Consider an arginine on a helix of our target, the peptidase C51 domain of the probable autolysin SsaALP from Staphylococcus aureus. Its charged tip offers hydrogen bonds, and its long stem offers a surface to lean on. Our binder is a nanobody modelled against the site around it.

Here is the target: TPTATTGSNGNASSFNHQNLYTAGQCTWYVFDRRAQAGSPISTYWSDAKYWAGNAANDGYQVNNTPSVGSIMQSTPGPYGHVAYVERVNGDGSILISEMNYTYGPYNMNYRTIPASEVSSYAFIH

And here is the starting binder: QLQLVESGGGLVQAGGSMRLSCAASRNVADYDVGWHRQAPGKQRELVAKIYLRFINYADSVKGRFTISRDNTKNTVYLQMNSLKVEDTAVYYCAAFDPSREERYWGQGTQVTVSS

Every structure and outcome here comes from prediction, with nothing measured at the bench. We number each chain sequentially, without an antibody scheme.

At the start, the binder's CDR2 loop meets that arginine, R33, and its helix, while CDR1 and CDR3 lie against the target's strands. Each step makes one mutation in the baseline, our best design so far.

## Step 1: L52I

For binding to the target, L52I in CDR2 is predicted to be neutral. Leucine rests against target R33 and Q36, and so does isoleucine. Moving the branch seems to matter little, and we keep leucine.

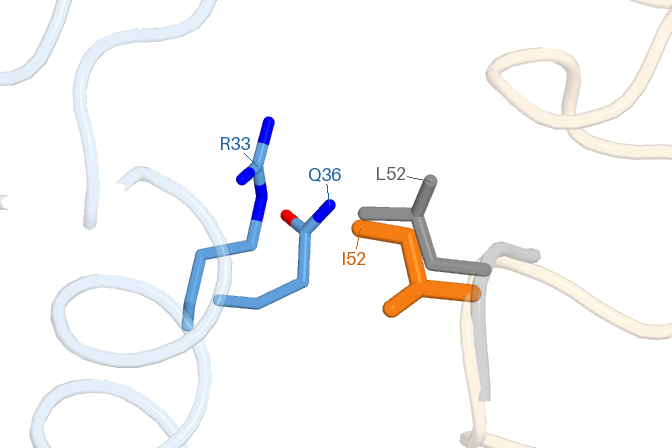
L52I beside target R33 and Q36, with the old side chain gray, the new one orange and target residues blue. Throughout, dashed lines are the polar contacts of just the one model drawn; some don't hold up in repeat predictions, and the text doesn't count them.

## Step 2: R53T

With R53T in CDR2, the model suggests, the binder may well bind more avidly. Arginine hydrogen-bonds to target N16, whereas threonine bonds to Q36, on the helix this loop already touches. A short polar side chain may be easier to hold in place than a long, flexible one. T53 joins the baseline.

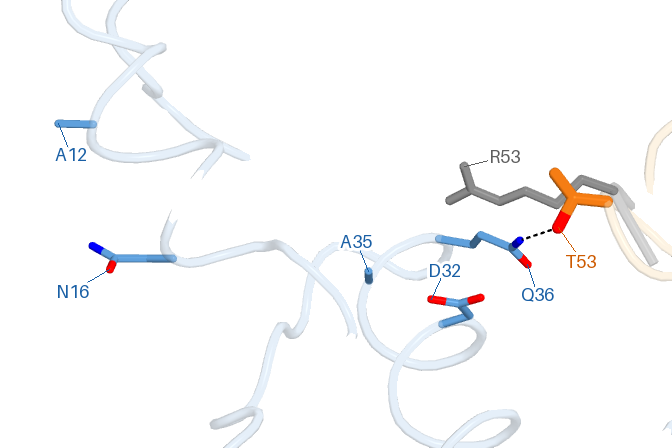
R53T with target N16, D32 and Q36.

## Step 3: F54W

As for F54W in CDR2, the binder ends up binding worse in the prediction. Tryptophan keeps phenylalanine's contacts with target Y29, D32, R33 and Q36, and adds M99. Meanwhile, binder N56 trades its hydrogen bond to the target's Y106 backbone for one to N107. Perhaps the larger ring nudges this version of the loop out of position. Phenylalanine stays.

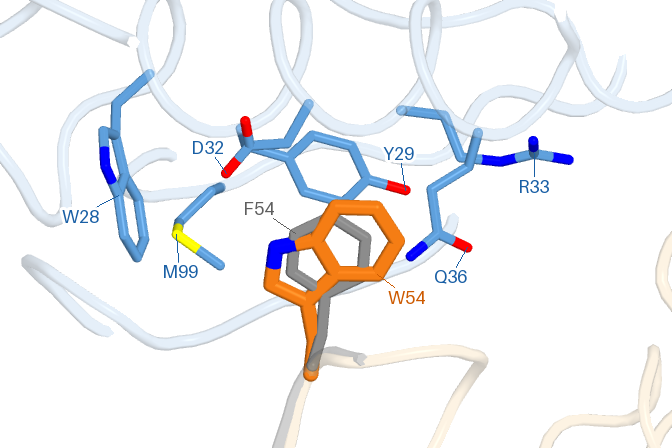
F54W among target Y29, D32, R33, Q36 and M99.

## Step 4: L52I beside T53

L52I, now with threonine next door, is again neutral for predicted binding. Either side chain touches target R33 and Q36, so the new neighbour reveals no preference, and the baseline stands.

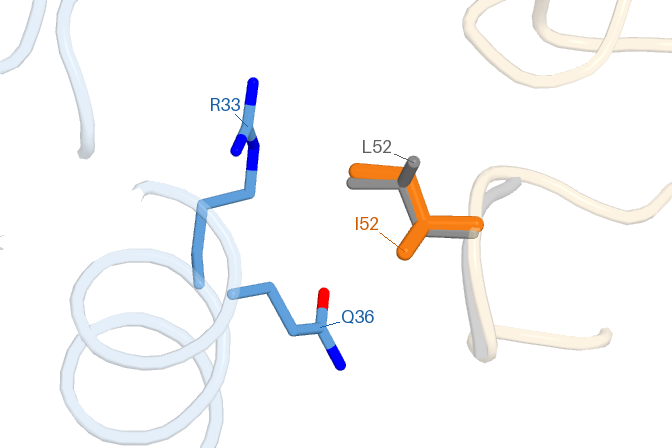
L52I with target R33 and Q36.

## Step 5: P98L

With P98L in CDR3, we expect the binder to hold less tightly. Leucine retains proline's contacts with target E86 and Y110 and also reaches L95. But binder Y51 and T53 lose their hydrogen bonds to target R33 and Q36, and binder L52 leaves R33, while binder K49, F54 and N56 settle against target M108. Proline's rigidity may help position the whole interface, and we keep it.

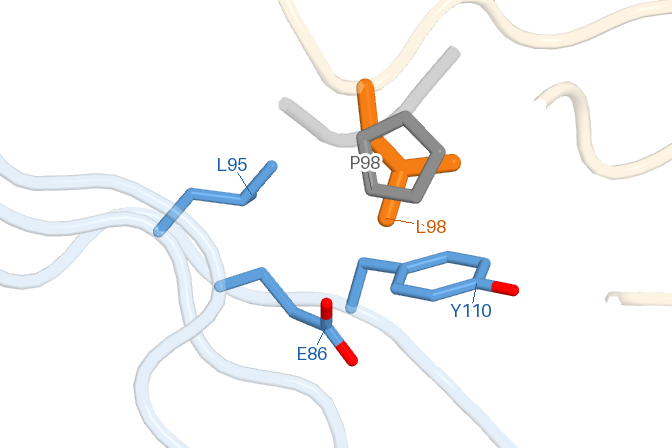
P98L with target E86, L95 and Y110.

## Step 6: N56M

As for N56M in CDR2, modelled binding ends up far worse. Asparagine hydrogen-bonds to the backbone of target Y106, which methionine's side chain is poorly equipped to do. The mutant cannot be placed reliably on the target, however, so the cause remains uncertain. We discard it.

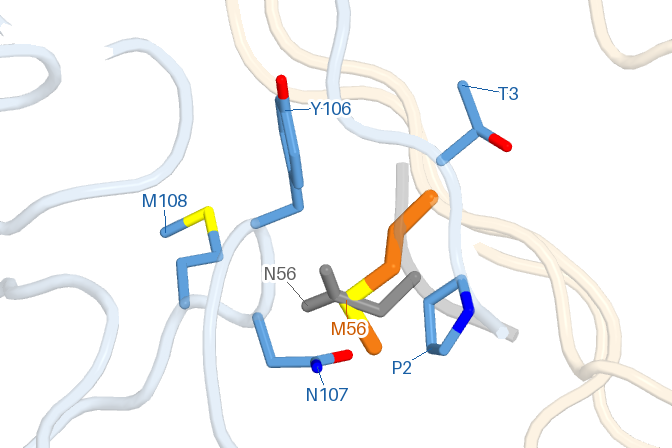
N56M near target Y106, N107 and M108.

## Step 7: L52Y

For computed binding, L52Y is slightly beneficial. Tyrosine lies against target R33 and Q36, just as leucine does. A flat ring may suit their planar end groups, though the unchanged partners leave this small gain unexplained. Y52 joins T53 in the baseline.

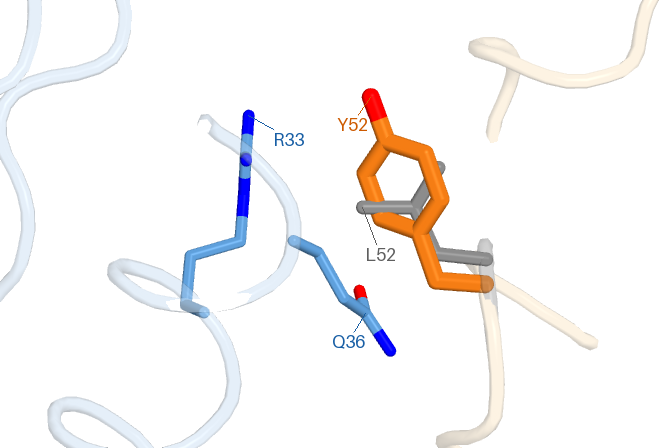
L52Y beside target R33 and Q36.

## Step 8: F54M

With F54M, the binder is predicted to bind far less avidly. Phenylalanine nestles against target Y29, D32 and R33, while methionine yields no trustworthy arrangement of the complex. Both are hydrophobic, so we can infer that the ring's shape and stiffness matter too. The baseline is unchanged.

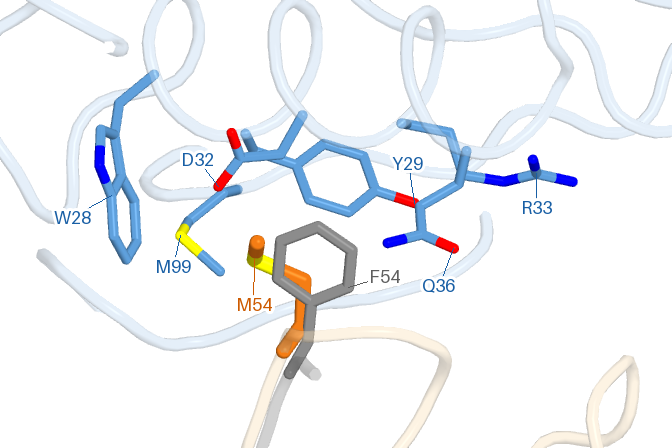
F54M among target Y29, D32 and R33.

## Step 9: Y51F

As for Y51F in CDR2, the modelled binder ends up binding about as well as before. Removing the hydroxyl removes hydrogen bonds to target R33 and E86, yet the ring still presses against R33, E86 and M108. Those bonds may barely repay the cost of taking polar groups out of water. With nothing gained, we keep tyrosine.

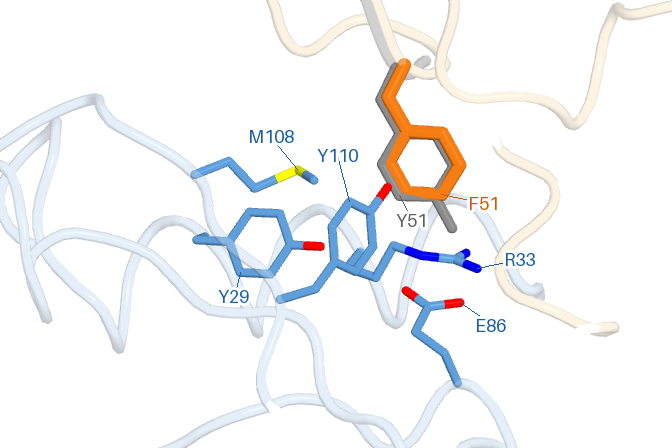
Y51F with target R33, E86 and M108.

## Step 10: D32Y

For predicted binding, D32Y in the binder's CDR1 is severely detrimental. Aspartate both touches and hydrogen-bonds to target Y110; with tyrosine, the model finds no convincing way to dock. Added bulk or lost charge could be responsible, and we cannot separate them. Aspartate remains.

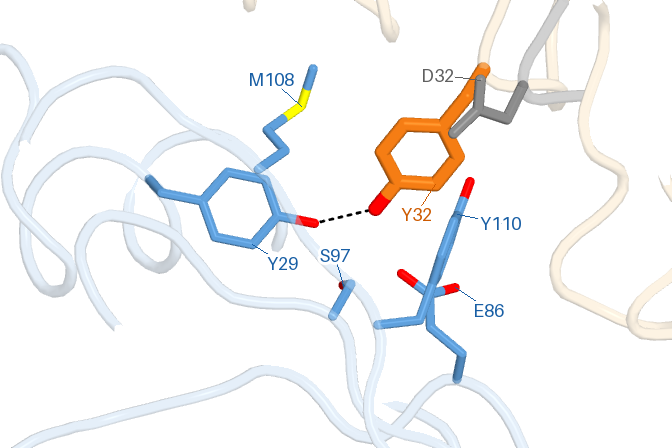
Binder D32Y near target E86, M108 and Y110.

## Step 11: N56I

With N56I, the prediction is that the binder may well bind much as before. In this baseline, asparagine hydrogen-bonds to the backbones of target Y106 and M108. Isoleucine instead leans on N107 and M108, and binder T53 picks up target T1 and P2.

So lost hydrogen bonding alone is unlikely to explain methionine's result. Shape may matter, or the intervening change at binder position 52. We retain asparagine.

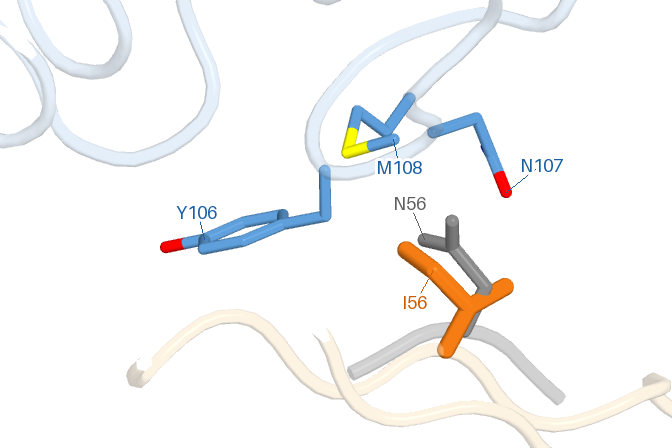
N56I beside target Y106, N107 and M108.

## Step 12: F54W with Y52 present

As for F54W on the current baseline, the binder ends up with better predicted binding. Tryptophan keeps target Y29, D32 and R33 and again adds M99, although binder Y52 loses touch with R33 and binder N56 loses its bond to the target's Y106 backbone.

Remember that this mutation hurts in step 3. The two baselines differ only by L52Y, so that neighbour changes the verdict, perhaps by letting the loop seat a larger ring. We carry W54 forward.

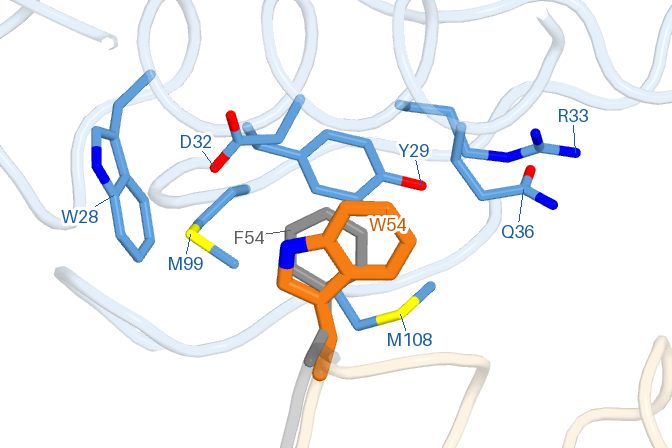
F54W among target Y29, D32, R33 and M99.

## Step 13: S99T

For binding to the target, S99T in CDR3 is computed to be detrimental. Both residues hydrogen-bond through their own backbone to target R87, and binder N56 gains contact with target M108. These contacts do not explain the loss. Serine stays.

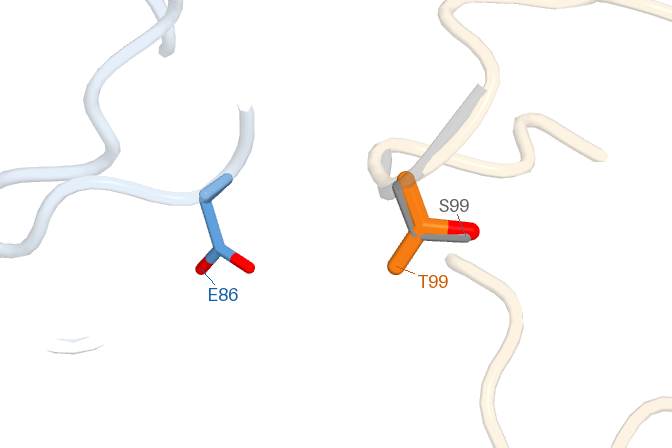
S99T near target E86.

## Step 14: W54D

With W54D, we expect a far weaker hold on the target. Tryptophan covers target Y29, D32, R33 and M99, while the aspartate variant has no dependable placement. It probably sacrifices that broad packing, and its charge may repel target D32 despite the nearby arginine. We keep tryptophan.

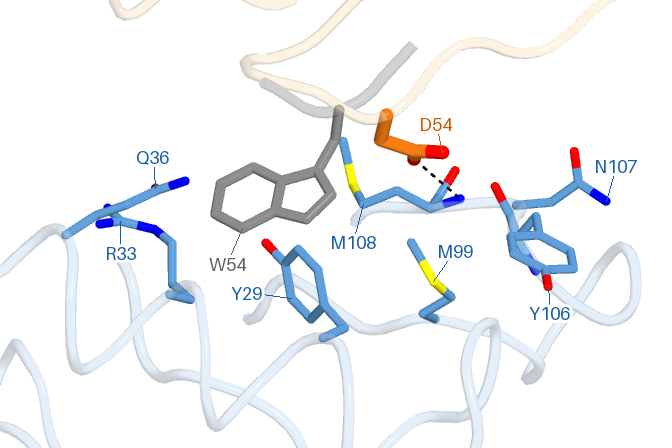
W54D among target Y29, R33, Q36 and M99.

## Step 15: S99R

As for S99R, predicted binding ends up about where it was. The backbone hydrogen bond to target R87 persists, and binder E101 gains a salt bridge to that same arginine. Water may compete with this charge pair enough to cancel any benefit. The baseline keeps serine.

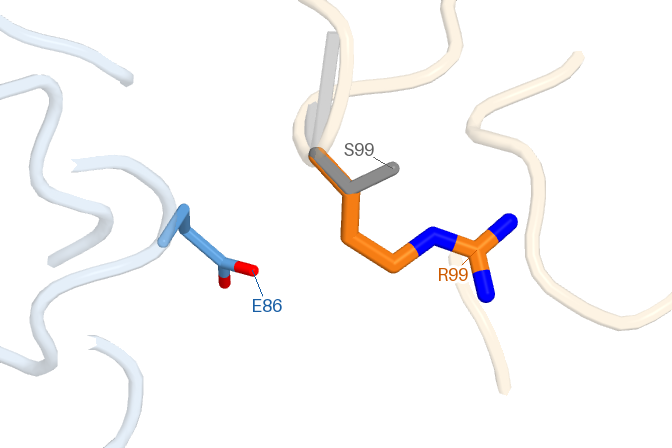
S99R near target E86.

## What this target wants

Our best design carries L52Y, R53T and F54W. It is predicted to bind far better than the start, with moderate confidence in the modelled interface.

Here is its sequence: QLQLVESGGGLVQAGGSMRLSCAASRNVADYDVGWHRQAPGKQRELVAKIYYTWINYADSVKGRFTISRDNTKNTVYLQMNSLKVEDTAVYYCAAFDPSREERYWGQGTQVTVSS

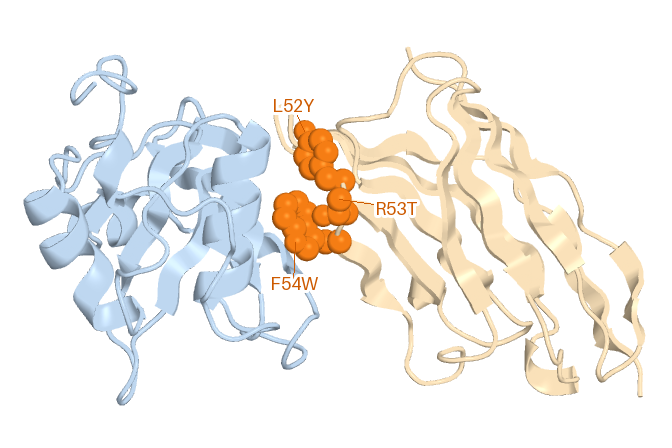
The whole final complex, target pale blue and binder pale orange, with the side chains changed by L52Y, R53T and F54W as orange spheres.

The predictions favor an aromatic CDR2 against the target's R33 helix. Binder position 54 wants a ring, with tryptophan preferred when position 52 is tyrosine and phenylalanine when it is leucine. Threonine beats arginine at 53, although its hydrogen bond is absent from the final model. The ring at 51 meets target R33, E86 and M108, and its hydroxyl appears optional. Position 56 accepts asparagine or, in the setting tried, isoleucine.

Along the strands, the predictions favor keeping binder D32 and P98 against target Y110, and serine or arginine at binder 99, whose backbone bonds to target R87. Binder F96 and E101 also meet this surface, at target L95, but remain untested.

They argue against methionine or aspartate at binder position 54, methionine at 56, tyrosine at 32, leucine at 98 and threonine at 99. And they caution us against trusting an extra contact by itself: we have to judge each side chain together with its neighbours.